# Mutating a nanobody against SdhE

SdhE is an assembly factor that helps attach the FAD cofactor to succinate dehydrogenase. The site considered here combines several helical patches with a loop that offers charged side chains, nonpolar rings and backbone hydrogen-bonding groups.

Target sequence: MTGLILSSAELDPRRRRILFRCWHRGIREMDLILGQFAEAEIAQMDEATLDELERIMSEEDQDLVKYITGASPVPAHLQTPLFERIAACRPDFSPVTLEGLGRSE

Starting nanobody (VHH): QVQLVETGGGLVQPGGSLKLSCAASGSIEVILADGWYRQAPGKQRELVATMNWNGGTKSEDSVKGRFTISRDNAKNTVYLQMNSLKPEDTAVYYCNALILSYGSREYWGQGTQVTVSS

Structure prediction before any mutation:
Amino acid sequence: MTGLILSSAELDPRRRRILFRCWHRGIREMDLILGQFAEAEIAQMDEATLDELERIMSEEDQDLVKYITGASPVPAHLQTPLFERIAACRPDFSPVTLEGLGRSE
Amino acid sequence: QVQLVETGGGLVQPGGSLKLSCAASGSIEVILADGWYRQAPGKQRELVATMNWNGGTKSEDSVKGRFTISRDNAKNTVYLQMNSLKPEDTAVYYCNALILSYGSREYWGQGTQVTVSS
Repeated sequence: MTGLILSSAELDPRRRRILFRCWHRGIREMDLILGQFAEAEIAQMDEATLDELERIMSEEDQDLVKYITGASPVPAHLQTPLFERIAACRPDFSPVTLEGLGRSE
Repeated sequence: QVQLVETGGGLVQPGGSLKLSCAASGSIEVILADGWYRQAPGKQRELVATMNWNGGTKSEDSVKGRFTISRDNAKNTVYLQMNSLKPEDTAVYYCNALILSYGSREYWGQGTQVTVSS
């Protein structure tokens, strides 16, 4: 909904911290995947879903991206409805692609 | 190392069709997204159509219904079927792939010219 978190002032501190961390991962493609997903959905997540999101976020990004894209089998503890929604999302990668090569290295 | 090679460009009359191919060669582990961008003279490079790892697509509004993106994963090749071509589609078309490793690595082809002219 909002561009860069226009409604973040209305989010409680926990959701704001989670959303910030979704956008500030260790690798840029994970920023775009988790950040865009969370920005669209975090306001509607109940506490149990937030707990699950934080557990997913505790995975190393290099492993997580392979689980999300199907390059590695998804471990049993990640086989949840929330993870399936993340794997089915459609992030916009054009900001990385159009901003040039030096920033992707 | 990955290289992207486009083929299929050319001169075509308005209303015609072309099919672009982009073959990726080299060591390819995970393709996060690939697809097509274009740049007309005097304009910035713009998205035409892309496909994410899960088959989700995104395309420029002006090409929806006329251009179709597809991928053959066995050949590491992405295609752009362009129908009902218009003079405003004239541009250099670039293949692009975002490939995961330690962070993202972006690859571009050298481009193929598409000219729609009577």

On SdhE, the site takes in Ile27 to Glu29, Ile33, the helix around Val65 and Thr69, and the Cys89 to Ser94 loop with its flanking helices. Residues are numbered sequentially along each chain, without an antibody scheme.

All structures and binding outcomes here are computed by a structure prediction model, not measured. Each variant is built from and compared with the incumbent, the best design so far, and mutations always belong to the nanobody.

## Asn54Gln and Tyr102Gly

What follows from lengthening a CDR2 amide and removing a CDR3 ring?

Prediction: Binding weakens sharply, and the nanobody cannot be placed with confidence. Its Asn54 originally hydrogen-bonds to the backbone of target Ala87 and Cys89, while its Tyr102 only grazes target Gln62. Glutamine may overshoot those backbone partners, or glycine may loosen CDR3; the two effects cannot be separated.

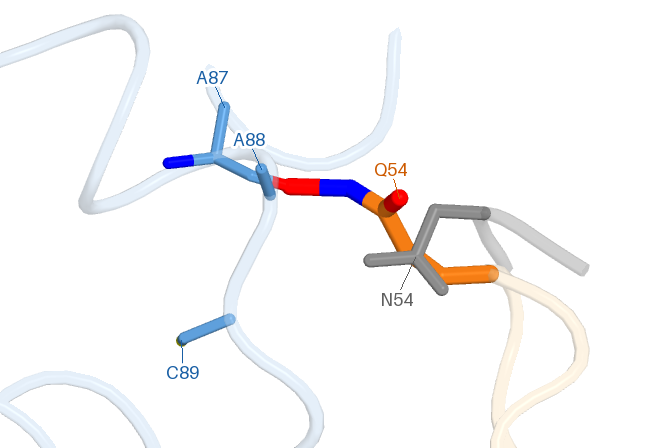
Asn54Gln, with the old side chain in gray, the new in orange, and target Ala87, Ala88 and Cys89 in blue. Throughout, dashed lines are the polar contacts of just the one model drawn; some don't hold up in repeat predictions, and the text doesn't count them.

## Val30Leu, Ala33Gly, Gly56Ser and Ser104Asn

How do modest changes across all three CDRs add up?

Prediction: Together they greatly weaken binding, leaving no reliable pose. In the incumbent, binder Val30 rests on target Thr69 and Ala71, and binder Ser104 on target Glu29. The nanobody's Ala33 and Gly56 merely brush target Phe93 and Arg90, respectively. Crowding or added flexibility could be responsible.

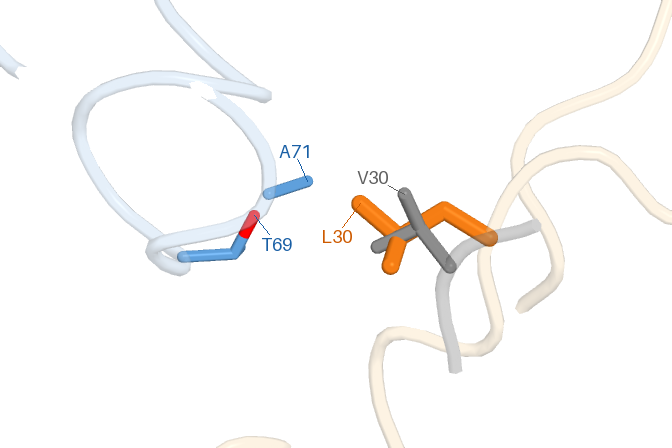
Val30Leu beside target Thr69 and Ala71.

## Ala33Gly

What does Ala33Gly do by itself?

Prediction: Losing this one CDR1 methyl group severely weakens binding, again with no dependable pose. Its faint contact with target Phe93 hardly explains so much, so alanine may instead steady the nanobody's own backbone. This mutation could account for the previous result, though that does not clear its companions.

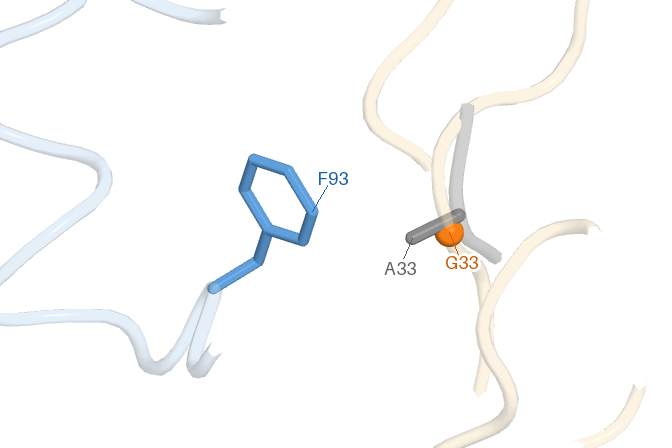
Ala33Gly near target Phe93.

## Leu32His

Can histidine stand in for leucine in CDR1?

Prediction: Binding is much weaker, and no convincing complex emerges. Binder Leu32 lies against target Glu29 in the incumbent. An acidic neighbour might seem to invite histidine, but glutamate also has a nonpolar stem, which leucine may fit better than a flat, polar ring does.

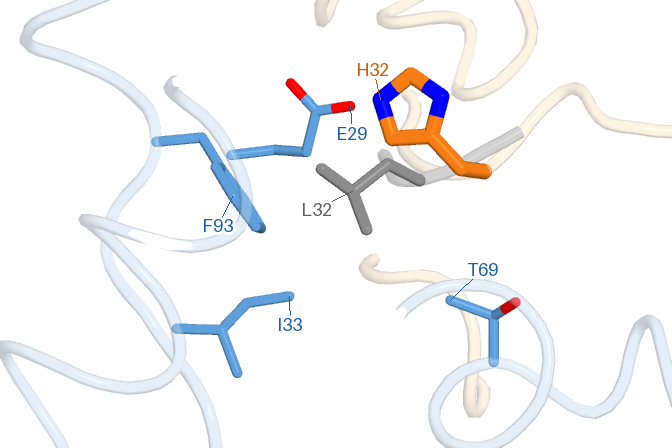
Leu32His laid onto the earlier design's pose, with target Glu29, Ile33, Thr69 and Phe93.

## Trp53Leu

What if the CDR2 tryptophan becomes a leucine?

Prediction: The swap weakens binding drastically, and the pose becomes uncertain. Binder Trp53 spans target Ile33, Ile68, Thr69, Pro91 and Phe93, bridging helices and loop. Leucine is hydrophobic too, but probably too small to cover that surface.

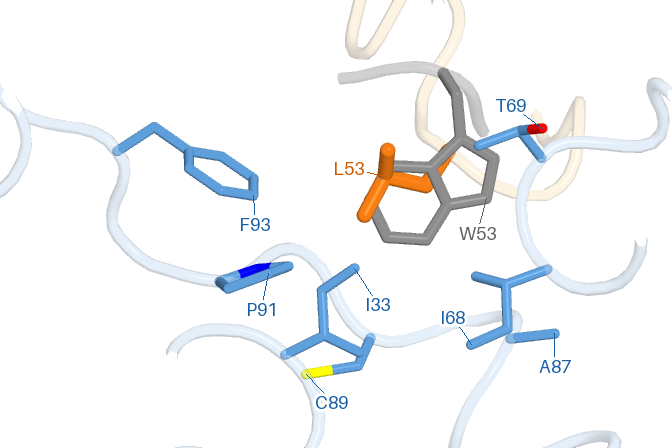
Trp53Leu among target residues including Ile33, Ile68, Pro91 and Phe93.

## Asn52Tyr and Gly56Ser

How does CDR2 respond to a new tyrosine and serine?

Prediction: The pair strengthens binding, and this variant becomes the incumbent. Binder Tyr52 keeps asparagine's hydrogen bond to the target Pro91 backbone and its contact with Phe93, while adding packing against target Arg90 and Pro91. Binder Ser56 also settles against that arginine, and binder Trp53 gains target Ala87 and Cys89.

Broader coverage of the loop plausibly outweighs the losses, which include a salt bridge from binder Lys58 to target Asp92. Neither mutation is tested alone, and both carry forward.

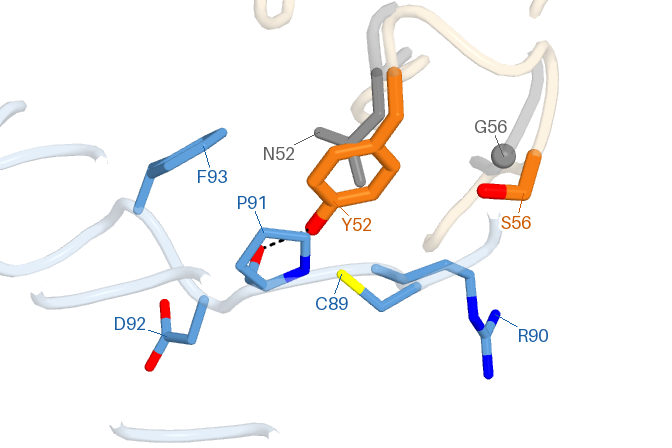
Asn52Tyr and Gly56Ser along target Cys89 to Phe93.

## Tyr52Ser, Thr57Leu, Leu98Val and Ser104Asp

What comes of combining these CDR2 and CDR3 substitutions?

Prediction: Binding weakens substantially. Binder Ser52 only skims target Pro91, giving up tyrosine's hold on the loop. Binder Leu57 loses a backbone hydrogen bond to target Arg90, and binder Asp104 loses contact with target Glu29, perhaps because like charges repel. Binder Val98 keeps target Phe93 and adds Val96. Any of the losses could matter.

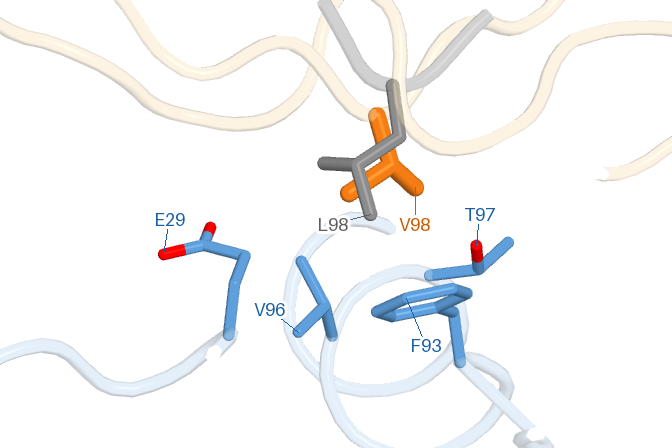
Leu98Val with target Glu29, Phe93, Val96 and Thr97.

## Lys58His

Does it matter whether CDR2 position 58 holds lysine or histidine?

Prediction: Binding is essentially unchanged, so the incumbent stays. Binder Lys58 lies along target Arg90 and hydrogen-bonds to its backbone, whereas histidine scarcely reaches it. Those contacts appear to contribute little.

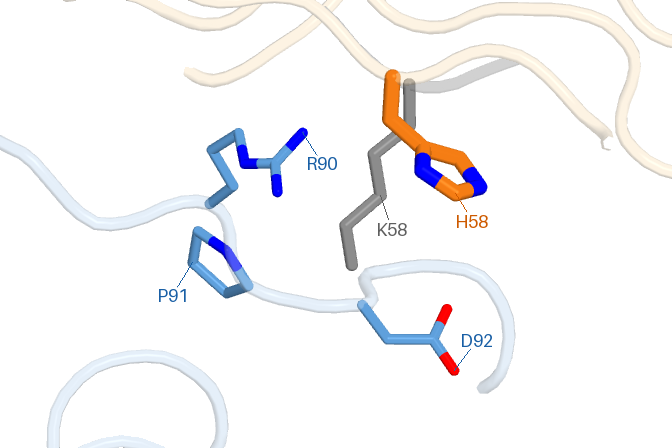
Lys58His near target Arg90, Pro91 and Asp92.

## Glu29Asp, Tyr52Asn, Trp53Tyr and Glu106Asp

What happens when two acids shorten, asparagine returns and tryptophan becomes tyrosine?

Prediction: This combination weakens binding. Binder Asp29 loses glutamate's salt bridge to target Lys66, and binder Asn52 gives up packing on target Arg90 and Pro91. Binder Tyr53 retains part of tryptophan's footprint but misses target Ile33, Ala87 and Cys89, along with the backbone hydrogen bonds. Binder Asp106 gains a hydrogen bond to target Thr97. Reduced reach at the other positions is a reasonable, if unproven, explanation.

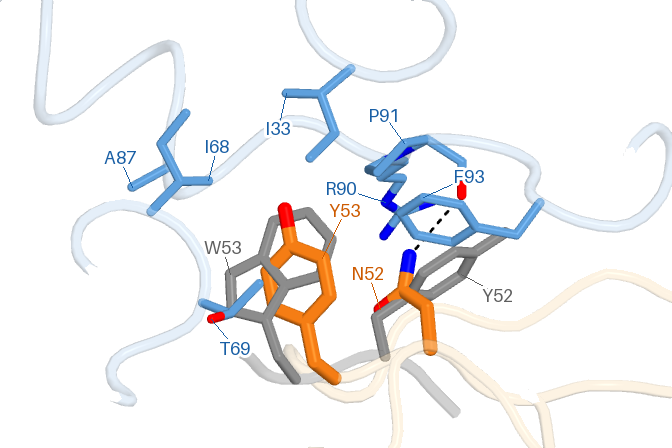
Trp53Tyr and Tyr52Asn with target residues including Ile33, Ile68, Arg90 and Phe93.

## Asp34Glu

Does a longer acid in CDR1 make a difference?

Prediction: Binding holds about level, and the mutation is not kept. Neither acid makes lasting contact with SdhE. Binder Ser104 stops packing against target Glu29, at no evident cost.

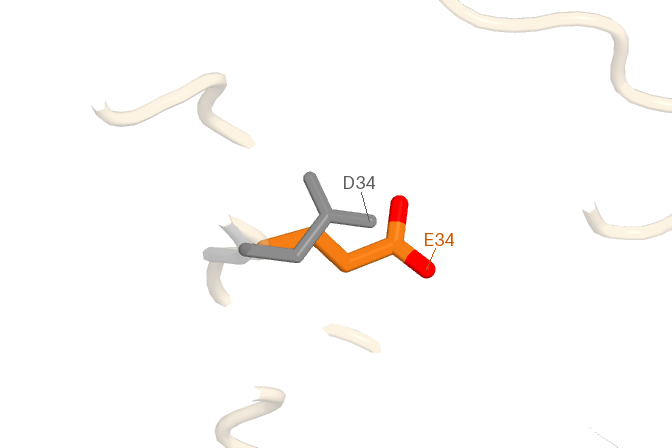
Asp34Glu, with no target residue close enough to draw.

## Lys58Phe and Ser104Tyr

How do aromatic rings fare at these CDR2 and CDR3 positions?

Prediction: Binding comes out weaker. Binder Phe58 loses lysine's hydrogen bond and hardly meets target Arg90. Binder Tyr104 adds packing on target Val65 but forfeits serine's hydrogen bond to target Glu29. Histidine at 58 sheds the same contacts harmlessly, so the cost may lie with Tyr104 or with phenylalanine's nonpolar character.

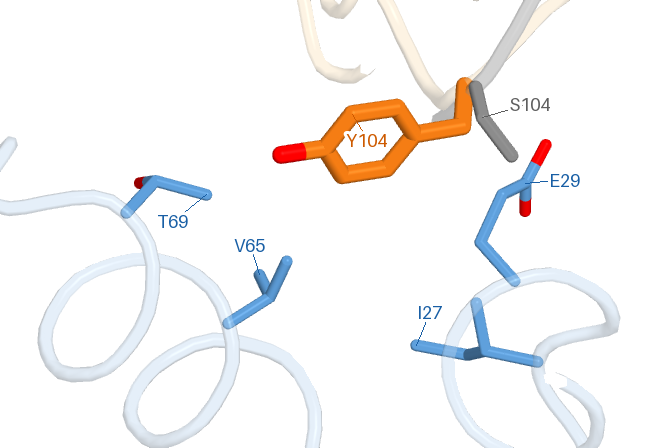
Ser104Tyr beside target Ile27, Glu29, Val65 and Thr69.

## Leu98Val

What does shortening this CDR3 side chain do in isolation?

Prediction: There is no appreciable change in binding, and the incumbent remains. The residue trades packing on target Phe93 for target Glu29, apparently an even exchange. Valine alone is therefore unlikely to explain the large loss in the earlier variant containing it.

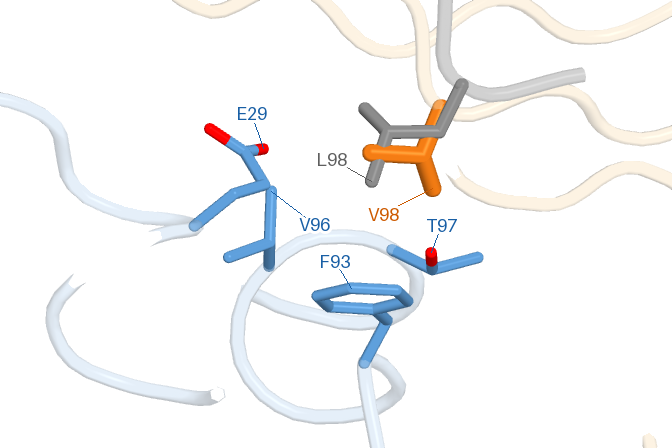
Leu98Val near target Glu29, Phe93, Val96 and Thr97.

## Ile31Leu, Asp34Glu, Ser56Gly and Leu98Val

What if Asp34Glu and Leu98Val join a CDR1 leucine and a return to glycine in CDR2?

Prediction: Binding strengthens, and all four mutations enter the incumbent. Binder Val98 now meets both target Glu29 and Phe93. Elsewhere, binder Leu100 gains target Ile27 and binder Glu106 gains target Val96. Binder Leu31 just reaches target Thr69, binder Glu34 still lacks a steady partner, and binder Gly56 largely lets go of target Arg90.

Since two of these mutations are neutral alone, the gain may reflect a collective adjustment in packing. Serine at 56 is evidently dispensable in this setting.

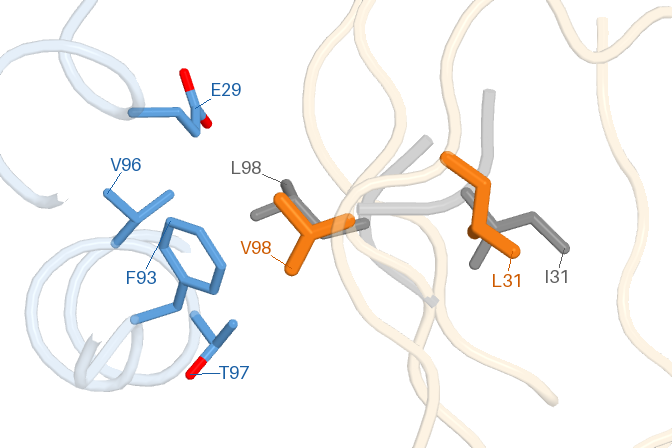
Leu98Val and Ile31Leu with target Glu29, Phe93, Val96 and Thr97.

## Lys58Asn

How does a short, neutral amide compare with the CDR2 lysine?

Prediction: The two bind about equally, so lysine stays. Binder Asn58 rests against target Arg90 in place of hydrogen-bonding to its backbone. As with histidine, this position seems not to need a positive charge.

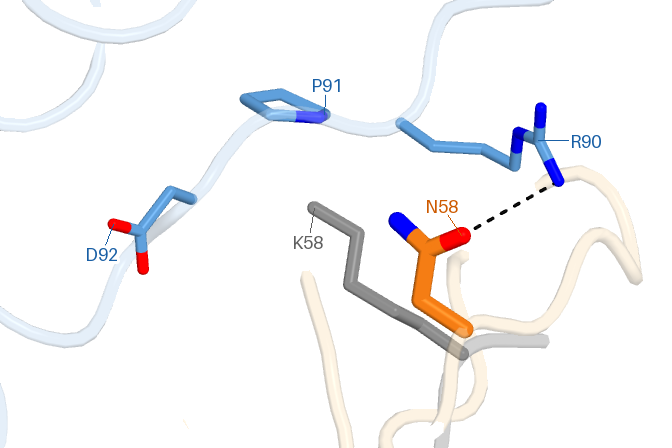
Lys58Asn beside target Arg90, Pro91 and Asp92.

## Asn96Arg

What does a long, charged side chain do at the base of CDR3?

Prediction: Arginine strengthens binding and joins the incumbent. Where binder Asn96 touches target Thr97, Arg96 hydrogen-bonds to the backbone of target Phe93 and lies against Pro95. Its length probably lets it reach a backbone carbonyl while its stem supplies packing.

Neighbours adjust too: framework Tyr37 moves from target Thr97 and Leu98 to Pro95, and binder Val98 picks up target Leu98.

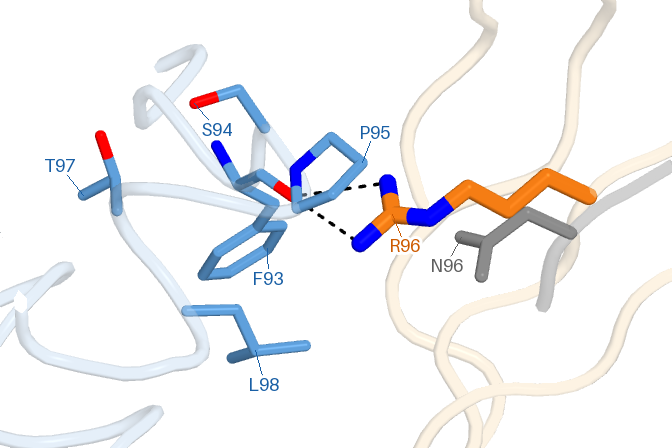
Asn96Arg with target Phe93, Ser94, Pro95, Thr97 and Leu98.

## Leu31Ser and Tyr52Ser

What is the effect of placing serine in both CDR1 and CDR2?

Prediction: Binding weakens by a wide margin, and neither mutation is kept. Binder Ser31 loses only a glancing contact with target Thr69. Binder Ser52 retains target Arg90 but loses Pro91 and Phe93, including the backbone hydrogen bond. Both variants containing Tyr52Ser fare very poorly, making it the likelier cause, although it is never isolated.

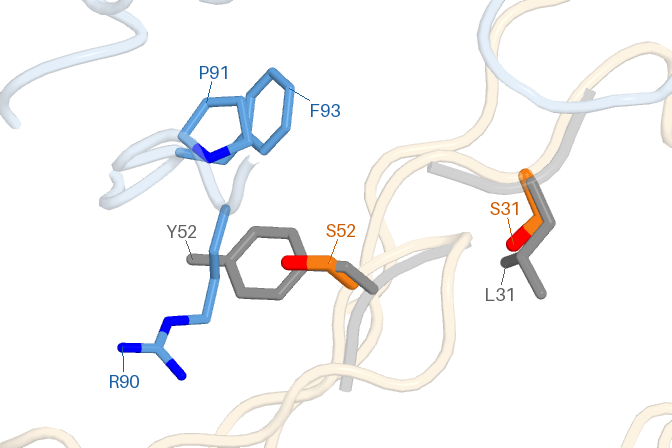
Tyr52Ser and Leu31Ser with target Arg90, Pro91 and Phe93.

## The final design

The best design is the Asn96Arg variant, which differs from the start by Ile31Leu, Asp34Glu, Asn52Tyr, Asn96Arg and Leu98Val. It is predicted to bind far more strongly than the starting nanobody, with a confidently modelled interface.

Final sequence: QVQLVETGGGLVQPGGSLKLSCAASGSIEVLLAEGWYRQAPGKQRELVATMYWNGGTKSEDSVKGRFTISRDNAKNTVYLQMNSLKPEDTAVYYCRAVILSYGSREYWGQGTQVTVSS

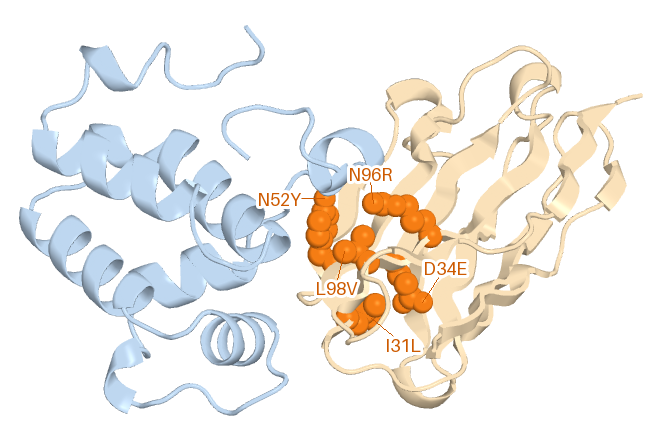
The whole final complex, with SdhE in pale blue, the nanobody in pale orange and side chains that differ from the start as orange spheres.

## What SdhE wants from a binder

The predictions favor large aromatics in CDR2. Binder Trp53 bridges the target's helices and loop, while binder Tyr52 covers target Arg90, Pro91 and Phe93. Hydrogen bonds to the target backbone recur, coming from both aromatics, the short amide of binder Asn54 and the long side chain of binder Arg96.

Around this core, the favored design places aliphatic residues at binder positions 30, 32, 98 and 100. Salt bridges join binder Glu29 to target Lys66 and binder Arg105 to target Glu29, though neither is tested alone. Binder position 34 accepts either acid, and 58 accepts lysine, histidine or asparagine.

The predictions argue most directly against Ala33Gly, Leu32His and Trp53Leu. Combined variants also cast suspicion on serine at 52, glutamine at 54 and replacements for Ser104 in the binder. They favor preserving CDR1's alanine and nonpolar packing while keeping the target loop broadly covered.